The target was a HigA family antidote protein from Verrucomicrobiales, the antitoxin of a bacterial addiction module; the sequence used may be just one domain of it. Its site was a stretch of helices and adjoining loops, with both hydrophobic and charged side chains. The binder was a 77-residue minibinder that laid two helices against this surface. All structures and binding outcomes described here came from computation, not measurement.

Target sequence: MNSKSTAIPRDPLKIPKPVSNPAAAVIRDTLEHQGISQVAAAKAMNISTAQLSDIIRQRKGVSAAIAIRFQFCFGVPADFLVRLQAQHDFQKALHAKGPDIRLEVTSLVAEA

Starting design: MSLIEILRRQDKELEEIFERWEADQEELDKKSGDISAEEYSKQQKKIMRKALKQIWDWNEKAIKELEELEKKERKKQ

Structure prediction before any mutation:
């Protein structure tokens, strides 16, 4: 019988599965705010319209390079996008892999 | 006000927007176990959009400031 708690401070598994990517929403919302079509935005960013559409439809994430291009074109700080994307990626991986990882690892702080 | 002083103030203002956004996100994460994924995503988006609106306003103001400084520098030529 084990009386030790399984509780984890700031348990990352309590963060829900991501429903949407806020970084993609920033891009879509900014284009709407500026009144700019995806075709025009892709041309300004020097990327294909298909690539921009994939990002907005959340088929692809927002890379640092895309975030930098977006900042130069639209003035939204690239690190805002990078932080939102990193948070999304963390939450996605946490939901997909977190339960299995918890079973595979040994805490060195809770049992010391 | 010098260009360097303007740029530093603009950076500080943006940093304050990020700090408010991070504080709002931290508060949401404290209660994340008590709400659904849909409610979490909805609140996360609301927090992001609040920060984004402040960023749009900040950027517009910052550009106008730099344009006014450029006009002053041109008149000195």
């Amino acid at each position: 019988m084990n009386s030790k708690s399984t509780a984890i401070p700031r348990d990352p598994l309590k963060i829900p599965k991501p429903v949407s990517n806020p970084a993609a929403a920033v891009i879509r919302d900014t284009l709407e705010h500026q009144g700019i079509s995806q075709v025009a935005a892709a041309k300004a960013m020097n990327i294909s319209t298909a690539q921009l559409s994939d990002i907005i439809r959340q088929r692809k994430g927002v890379s640092a390079a895309i975030a930098i291009r977006f900042q130069f074109c639209f003035g939204v700080p690239a690190d805002f996008l990078v932080r939102l994307q990193a948070q999304h990626d963390f939450q996605k991986a946490l939901h997909a892999k977190g339960p299995d990882i918890r079973l595979e690892v040994t805490s060195l702080v809770a049992e010391a | 006000m010098s260009l360097i002083e303007i740029l530093r103030r603009q950076d500080k203002e943006l940093e304050e927007i990020f700090e408010r956004w991070e504080a709002d996100q931290e508060e949401l994460d404290k209660k994340s176990g008590d709400i659904s994924a849909e409610e979490y995503s909805k609140q996360q988006k609301k927090i992001m959009r609040k920060a984004l609106k402040q960023i749009w306003d900040w950027n517009e103001k910052a550009i106008k400031e730099l344009e006014e400084l450029e006009k002053k520098e041109r008149k000195k030529q």

Each candidate added substitutions to the working design, the best binder so far, and was compared with it.

## Candidate 1: positions 41 and 55

Aspartate went in place of the binder's Ser41, which hydrogen-bonded to the target's Ser20, and tyrosine in place of Ile55, which rested on the target's Pro77 and Phe80. The candidate was predicted to bind far more weakly and was dropped. No reliable binding arrangement emerged; tyrosine may have crowded a snug hydrophobic contact.

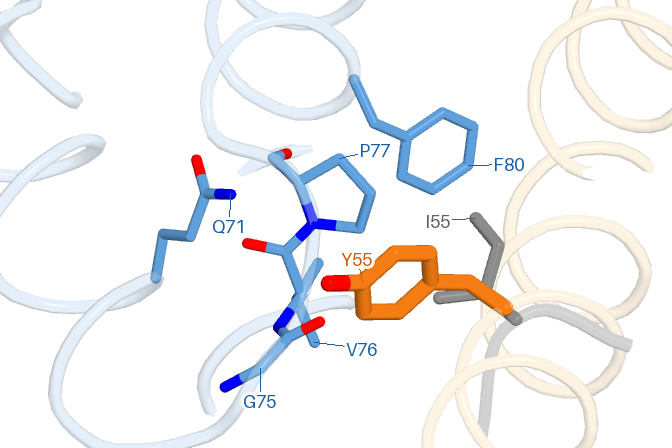
Tyrosine (orange) in place of Ile55 (gray), overlaid on the earlier pose near the target's Pro77 and Phe80 (blue). Throughout, dashed lines are the polar contacts of just the one model drawn; the discussion ignores those that don't recur across predictions.

## Candidate 2: positions 45 and 52

Arginine replaced the binder's Lys45, which grazed the target's Ser20, and lysine replaced Leu52, which lay against the target's Val26, Val76 and Phe80. Computed binding went down steeply, and the model could not place the binder with confidence. Burying a charge among hydrophobic side chains was the likelier cost.

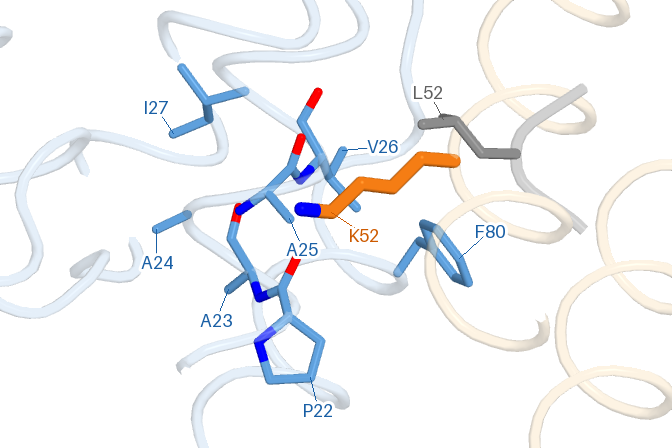
Lysine in place of Leu52, overlaid on the earlier pose near the target's Val26 and Phe80.

## Candidate 3: positions 22, 33 and 37

This binder had leucine in place of Glu22, alanine in place of Gly33 and serine in place of Ala37. Glu22 had formed a salt bridge with the target's Arg83, while the others brushed the target's loop around Pro16. The set was expected to reduce affinity. Ala33 gained contact with the target's Lys14 and Ser37 remained peripheral, but Leu22 hardly reached that arginine, so the lost charge pair probably mattered.

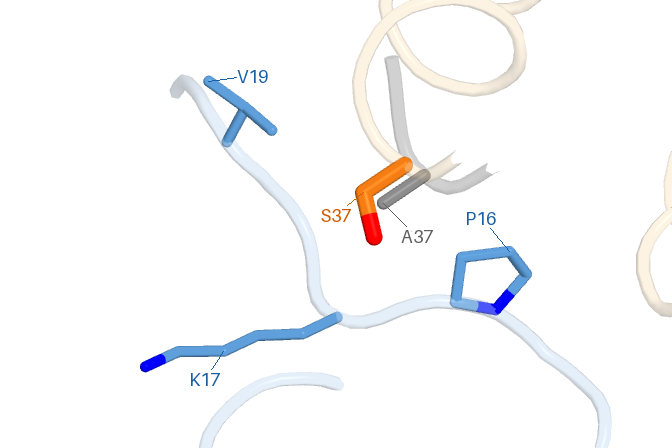
Serine in place of Ala37, beside the target's Pro16, Lys17 and Val19.

## Candidate 4: positions 18, 52 and 56

The binder took glutamate in place of Phe18, tyrosine in place of Leu52 and serine in place of Trp56. The first two originals flanked the target's Phe80; Trp56 covered the target's Asp29, Thr30 and His33 and hydrogen-bonded to that threonine. These substitutions were predicted to destabilize the complex severely, leaving no trustworthy pose. Much hydrophobic packing had been altered at once, so no single cause stood out.

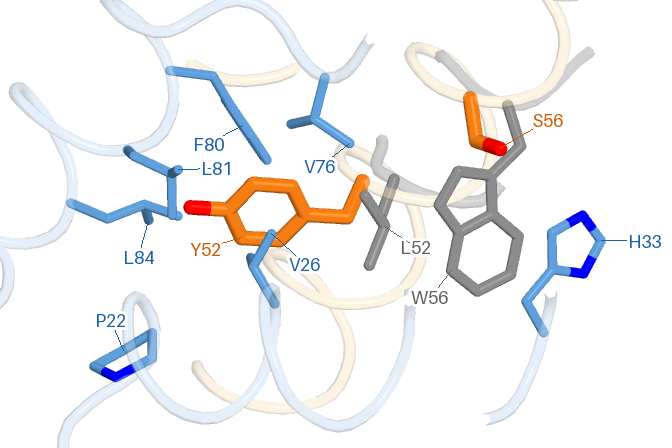
Tyrosine and serine in place of Leu52 and Trp56, overlaid on the earlier pose near the target's Val26, His33 and Phe80.

## Candidate 5: positions 38 and 55

Phenylalanine was put in place of the binder's Glu38, at the fringe of the target's Val19, and alanine in place of Ile55. Much weaker binding was predicted, with the arrangement uncertain. Alanine may have left a gap where isoleucine had met the target's Pro77 and Phe80.

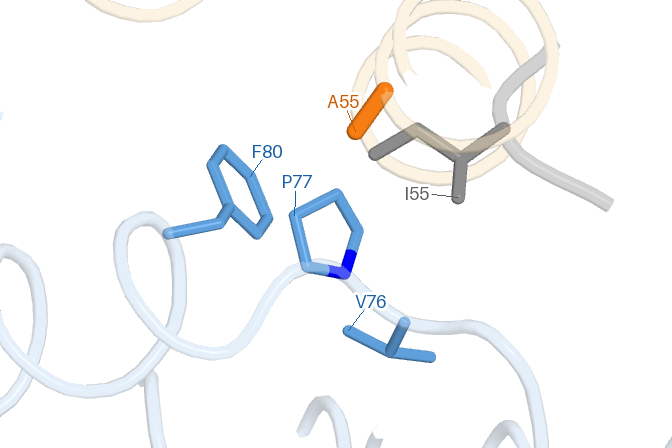
Alanine in place of Ile55, near the target's Val76, Pro77 and Phe80.

## Candidate 6: positions 18, 22 and 44

Lysines replaced the binder's Phe18 and Gln44, and leucine replaced Glu22, the partner of the target's Arg83. Phe18 had nestled among the target's Pro77, Asp79, Phe80 and Arg83; Gln44 had touched the target's Pro22 and hydrogen-bonded to its Gln87. Computed binding fell sharply. Lys18 formed a salt bridge with the target's Asp79, but the binder shifted, and Leu22 and Lys44 made only glancing contact. The new charge pair apparently could not repay the lost packing and polar bonds.

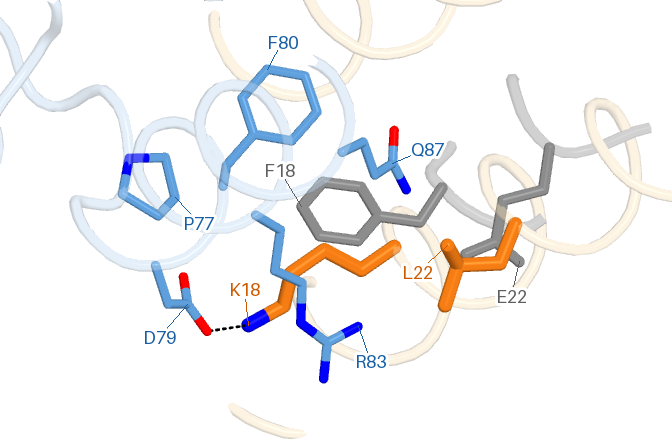
Lysine and leucine in place of Phe18 and Glu22, near the target's Asp79, Phe80 and Arg83.

## Candidate 7: positions 22, 33 and 38

Aspartates went in place of the binder's Glu22, paired with the target's Arg83, and of Gly33 and Glu38, which skimmed the target's Lys14 and Val19. Predicted affinity was essentially unchanged, so the working design stayed. Asp22 kept the salt bridge, Asp33 made a backbone hydrogen bond with the target's Lys14, and Asp38 had no lasting contact. A shorter acid seemed sufficient at position 22.

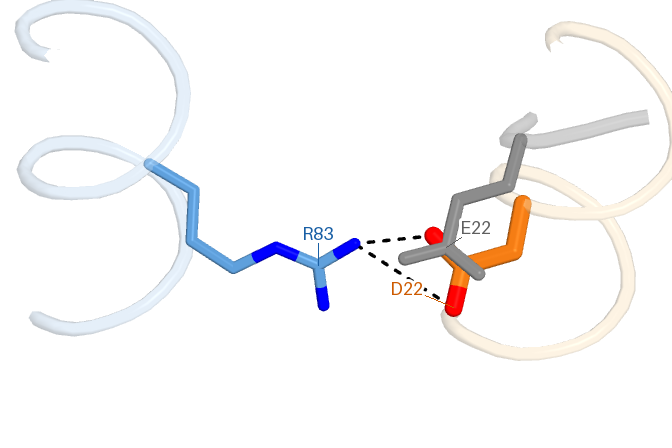
Aspartate in place of Glu22, beside the target's Arg83.

## Candidate 8: positions 18, 37 and 40

This binder carried tyrosine in place of Phe18, isoleucine in place of the peripheral Ala37 and threonine in place of Tyr40. Phe18 had leaned on the target's Phe80, while Tyr40 had lain on the target's Pro16 and hydrogen-bonded to its Gln91. The combination was expected to reduce affinity greatly and gave no dependable pose. Threonine was perhaps too short to do both of Tyr40's jobs.

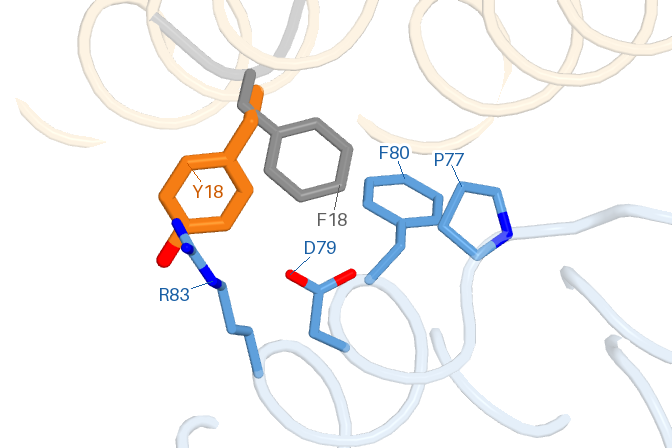
Tyrosine in place of Phe18, overlaid on the earlier pose near the target's Asp79, Phe80 and Arg83.

## Candidate 9: positions 37 and 55

Leucine replaced the binder's Ala37, close to the target's Pro16, Lys17 and Val19, and valine replaced Ile55, over the target's Pro77 and Phe80. Despite the conservative chemistry, the candidate was predicted to bind much more weakly, and its placement was unresolved. Leucine may have crowded the loop, or valine underfilled its space.

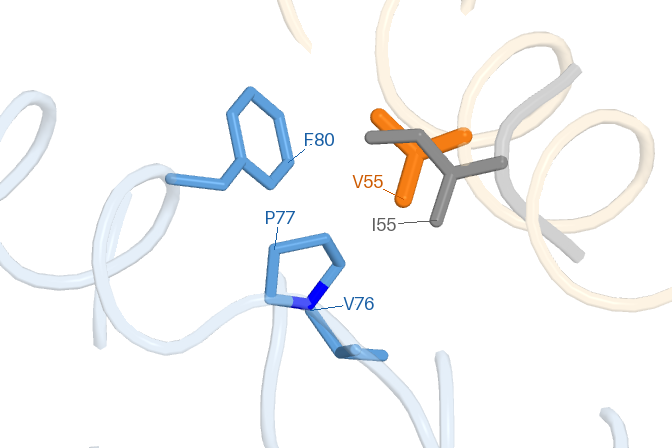
Valine in place of Ile55, near the target's Pro77 and Phe80.

## Candidate 10: positions 40, 51 and 55

Isoleucine went in place of the binder's Tyr40, which bridged the target's Pro16 and Gln91, and serines in place of Ala51 and Ile55, both against the target's Phe80. Computed binding dropped a long way, with no convincing complex. Hydroxyls likely suited that aromatic surface poorly, and isoleucine could not supply tyrosine's hydrogen bond.

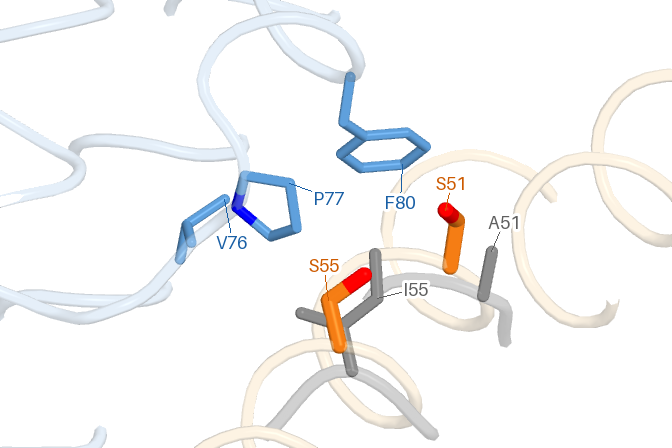
Serines in place of Ala51 and Ile55, overlaid on the earlier pose near the target's Pro77 and Phe80.

## Candidate 11: positions 34, 44 and 56

The binder received serine in place of Asp34, which had no regular target contact, leucine in place of Gln44 and phenylalanine in place of Trp56. The latter two originals had hydrogen-bonded to the target's Gln87 and Thr30, respectively. This was predicted to destabilize the complex greatly. The pose was unreliable, but neither hydrophobic replacement could have made those bonds.

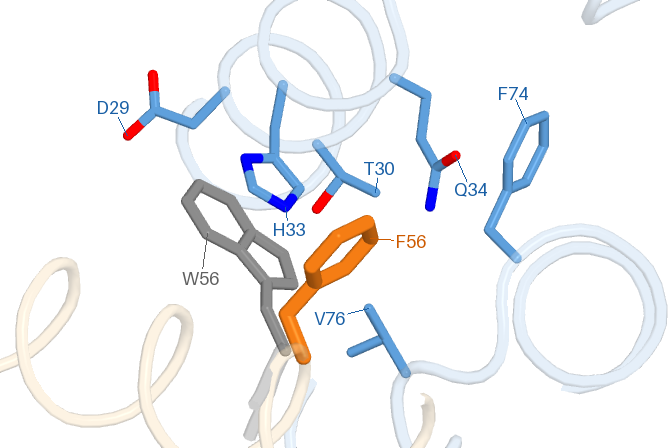
Phenylalanine in place of Trp56, overlaid on the earlier pose near the target's Asp29, Thr30 and His33.

## Candidate 12: positions 21, 33 and 48

Methionine replaced the binder's Trp21, glutamine the peripheral Gly33, and aspartate Met48. Trp21 and Met48 had both pressed on the target's Phe80 and Leu84. Expected affinity was far lower, and no clear arrangement was found. Removing a large ring and adding a charge probably spoiled this hydrophobic center.

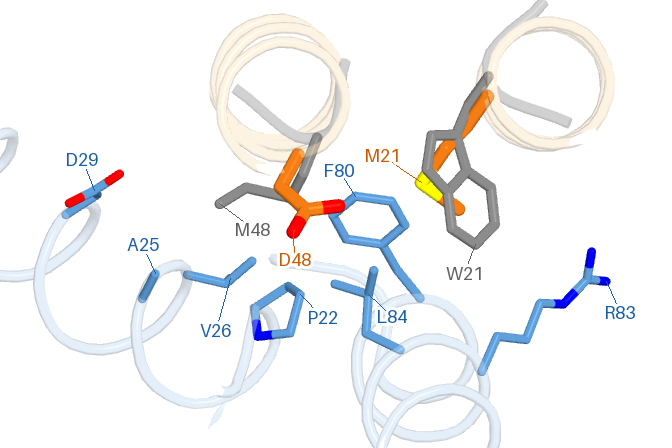
Aspartate and methionine in place of Met48 and Trp21, overlaid on the earlier pose near the target's Val26, Phe80 and Leu84.

## Candidate 13: positions 29, 56 and 75

Asparagine went in place of the binder's Asp29, which grazed the target's Gln87, glutamate in place of Lys75, away from the interface, and phenylalanine in place of Trp56, hydrogen-bonded to the target's Thr30. The candidate was predicted to bind far more weakly. Asn29 reached the target's Ile15, and Phe56 still touched the target's Thr30 and His33, but lost the hydrogen bond and the contact with the target's Asp29. Tryptophan's larger ring and NH group were plausibly missed.

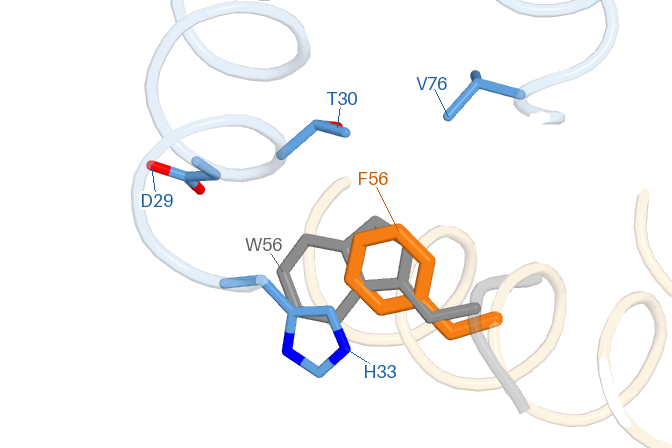
Phenylalanine in place of Trp56, beside the target's Asp29, Thr30 and His33.

## Candidate 14: positions 14 and 52

Isoleucine replaced the binder's Leu14, which touched the target's Pro77, and proline replaced Leu52, set against the target's Val26, Val76 and Phe80. Computed binding went down heavily, without a credible pose. Proline lacks the backbone NH that a helix needs and may have distorted the binder's second helix.

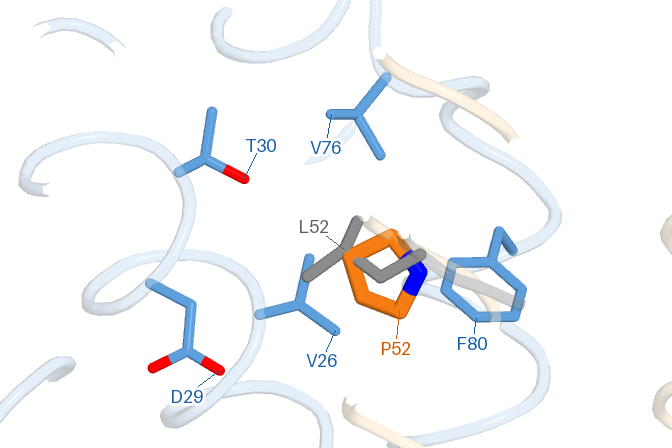
Proline in place of Leu52, overlaid on the earlier pose near the target's Val26, Val76 and Phe80.

## Candidate 15: positions 45, 55 and 56

This binder had glutamate in place of Lys45, glutamine in place of Ile55 and phenylalanine in place of Trp56. The originals lay by the target's Ser20, Phe80 and Thr30, respectively. The changes were expected to reduce affinity drastically, and the binder's position was uncertain. Polarity at 55 and a missing hydrogen bond at 56 could both have contributed.

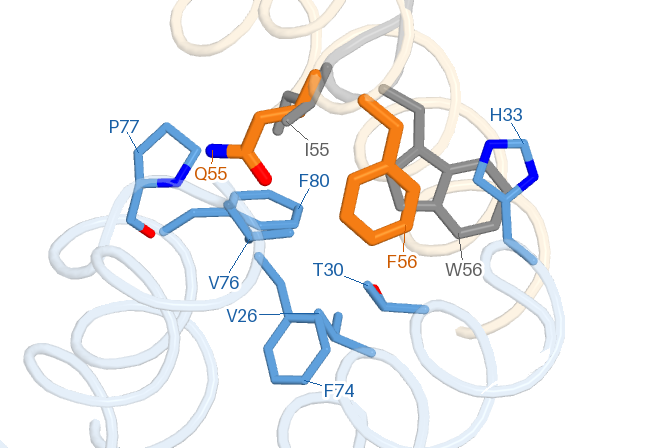
Glutamine and phenylalanine in place of Ile55 and Trp56, overlaid on the earlier pose near the target's Thr30, Pro77 and Phe80.

## Candidate 16: positions 35 and 45

Leucine went in place of the binder's Ile35, in its connecting loop, and methionine in place of Lys45. The originals had only brushed the target's Pro16 and Ser20, respectively. The candidate was predicted to bind more tightly and became the working design. Leu35 stayed marginal, whereas Met45 settled onto the target's Ser20, Pro22 and Ala25, and the binder's Gln44 gained a hydrogen bond to the target's Gln91. Some packing was lost elsewhere, but a flexible, uncharged side chain covering this largely nonpolar patch probably outweighed that.

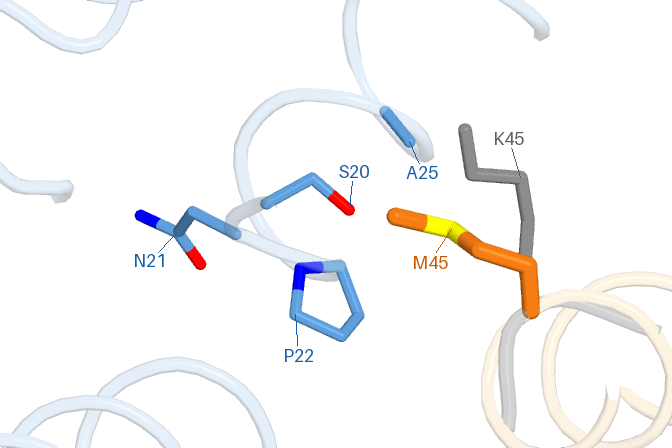
Methionine in place of Lys45, beside the target's Ser20, Pro22 and Ala25.

## Candidate 17: positions 4, 18 and 32

The binder took glutamate in place of Ile4, off the interface, tyrosine in place of Phe18 and alanine in place of Ser32. Phe18 had contacted the target's Asp79, Phe80 and Arg83, and Ser32 had skimmed the target around Ile15. Computed binding went up, and all three were carried forward. Tyr18 kept the ring's packing and added hydrogen bonds to the target's Asp79 and Phe80 backbone, while Ala32 rested on the target's Ile15. Either could explain the gain, and candidate 8 had likely suffered from its other substitutions.

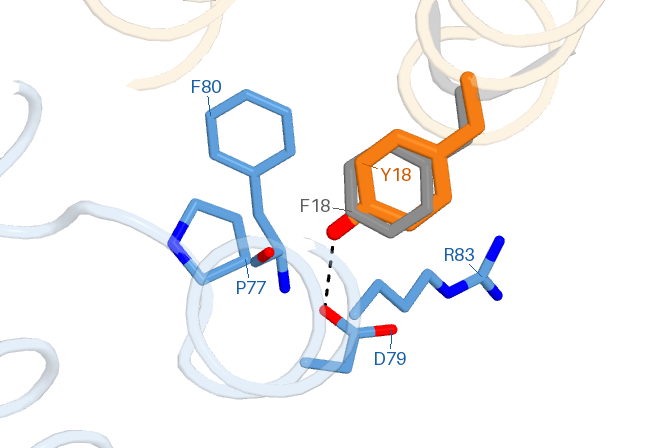
Tyrosine in place of Phe18, beside the target's Asp79, Phe80 and Arg83.

## Candidate 18: positions 29 and 76

Asparagine replaced the binder's Asp29, by then lying against the target's Ile15, and alanine replaced Lys76, which had no steady contact. Predicted binding stayed about level, and neither was kept. Asn29 barely reached that isoleucine, while the binder's Gln25 gained a hydrogen bond to the target's Gln87. This tolerance of asparagine pointed further toward Phe56 as candidate 13's problem.

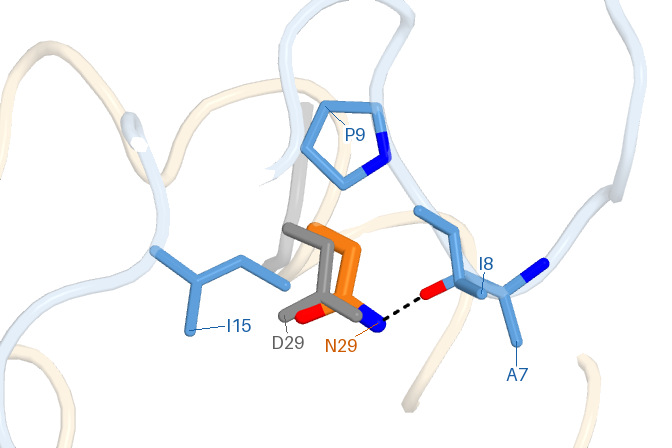
Asparagine in place of Asp29, near the target's Pro9 and Ile15.

## What the target wanted

Candidate 17 was the best overall, predicted to bind more tightly than the starting design through a confidently modelled interface. It carried Glu4, Tyr18, Ala32, Leu35 and Met45.

Final design: MSLEEILRRQDKELEEIYERWEADQEELDKKAGDLSAEEYSKQQMKIMRKALKQIWDWNEKAIKELEELEKKERKKQ

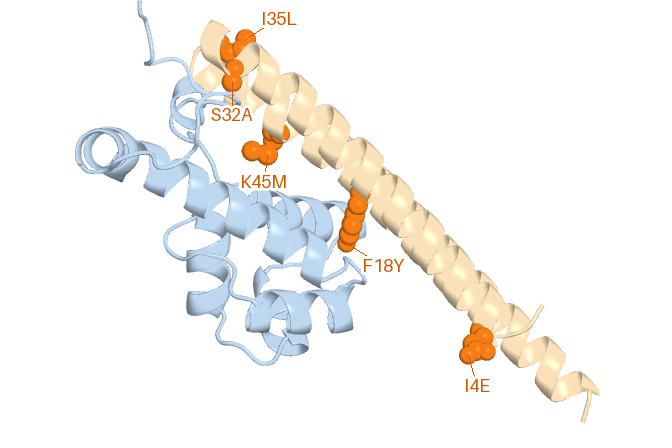
The final complex, with the target pale blue, the binder pale orange and side chains that differ from the start as orange spheres.

Substitutions always came in groups, so preferences at single positions remained inferences. The predictions favored a hydrophobic center on the binder: Trp21, Met48, Ala51, Leu52 and Ile55, covering the target's Val26, Pro77, Phe80 and Leu84. Every candidate that altered one of these fared far worse, even with valine at 55.

Around that center, they favored binder side chains that both packed and hydrogen-bonded: Tyr18 at the target's Asp79, Trp56 at its Thr30, Tyr40 and Gln44 at its Gln91, and Ser41 at its Ser20. An acid at binder position 22 suited the target's Arg83, and methionine at 45 suited the patch around the target's Pro22. The predictions argued against charges, polar groups or proline in the center, smaller replacements for the aromatic residues, and trading ring packing for a salt bridge.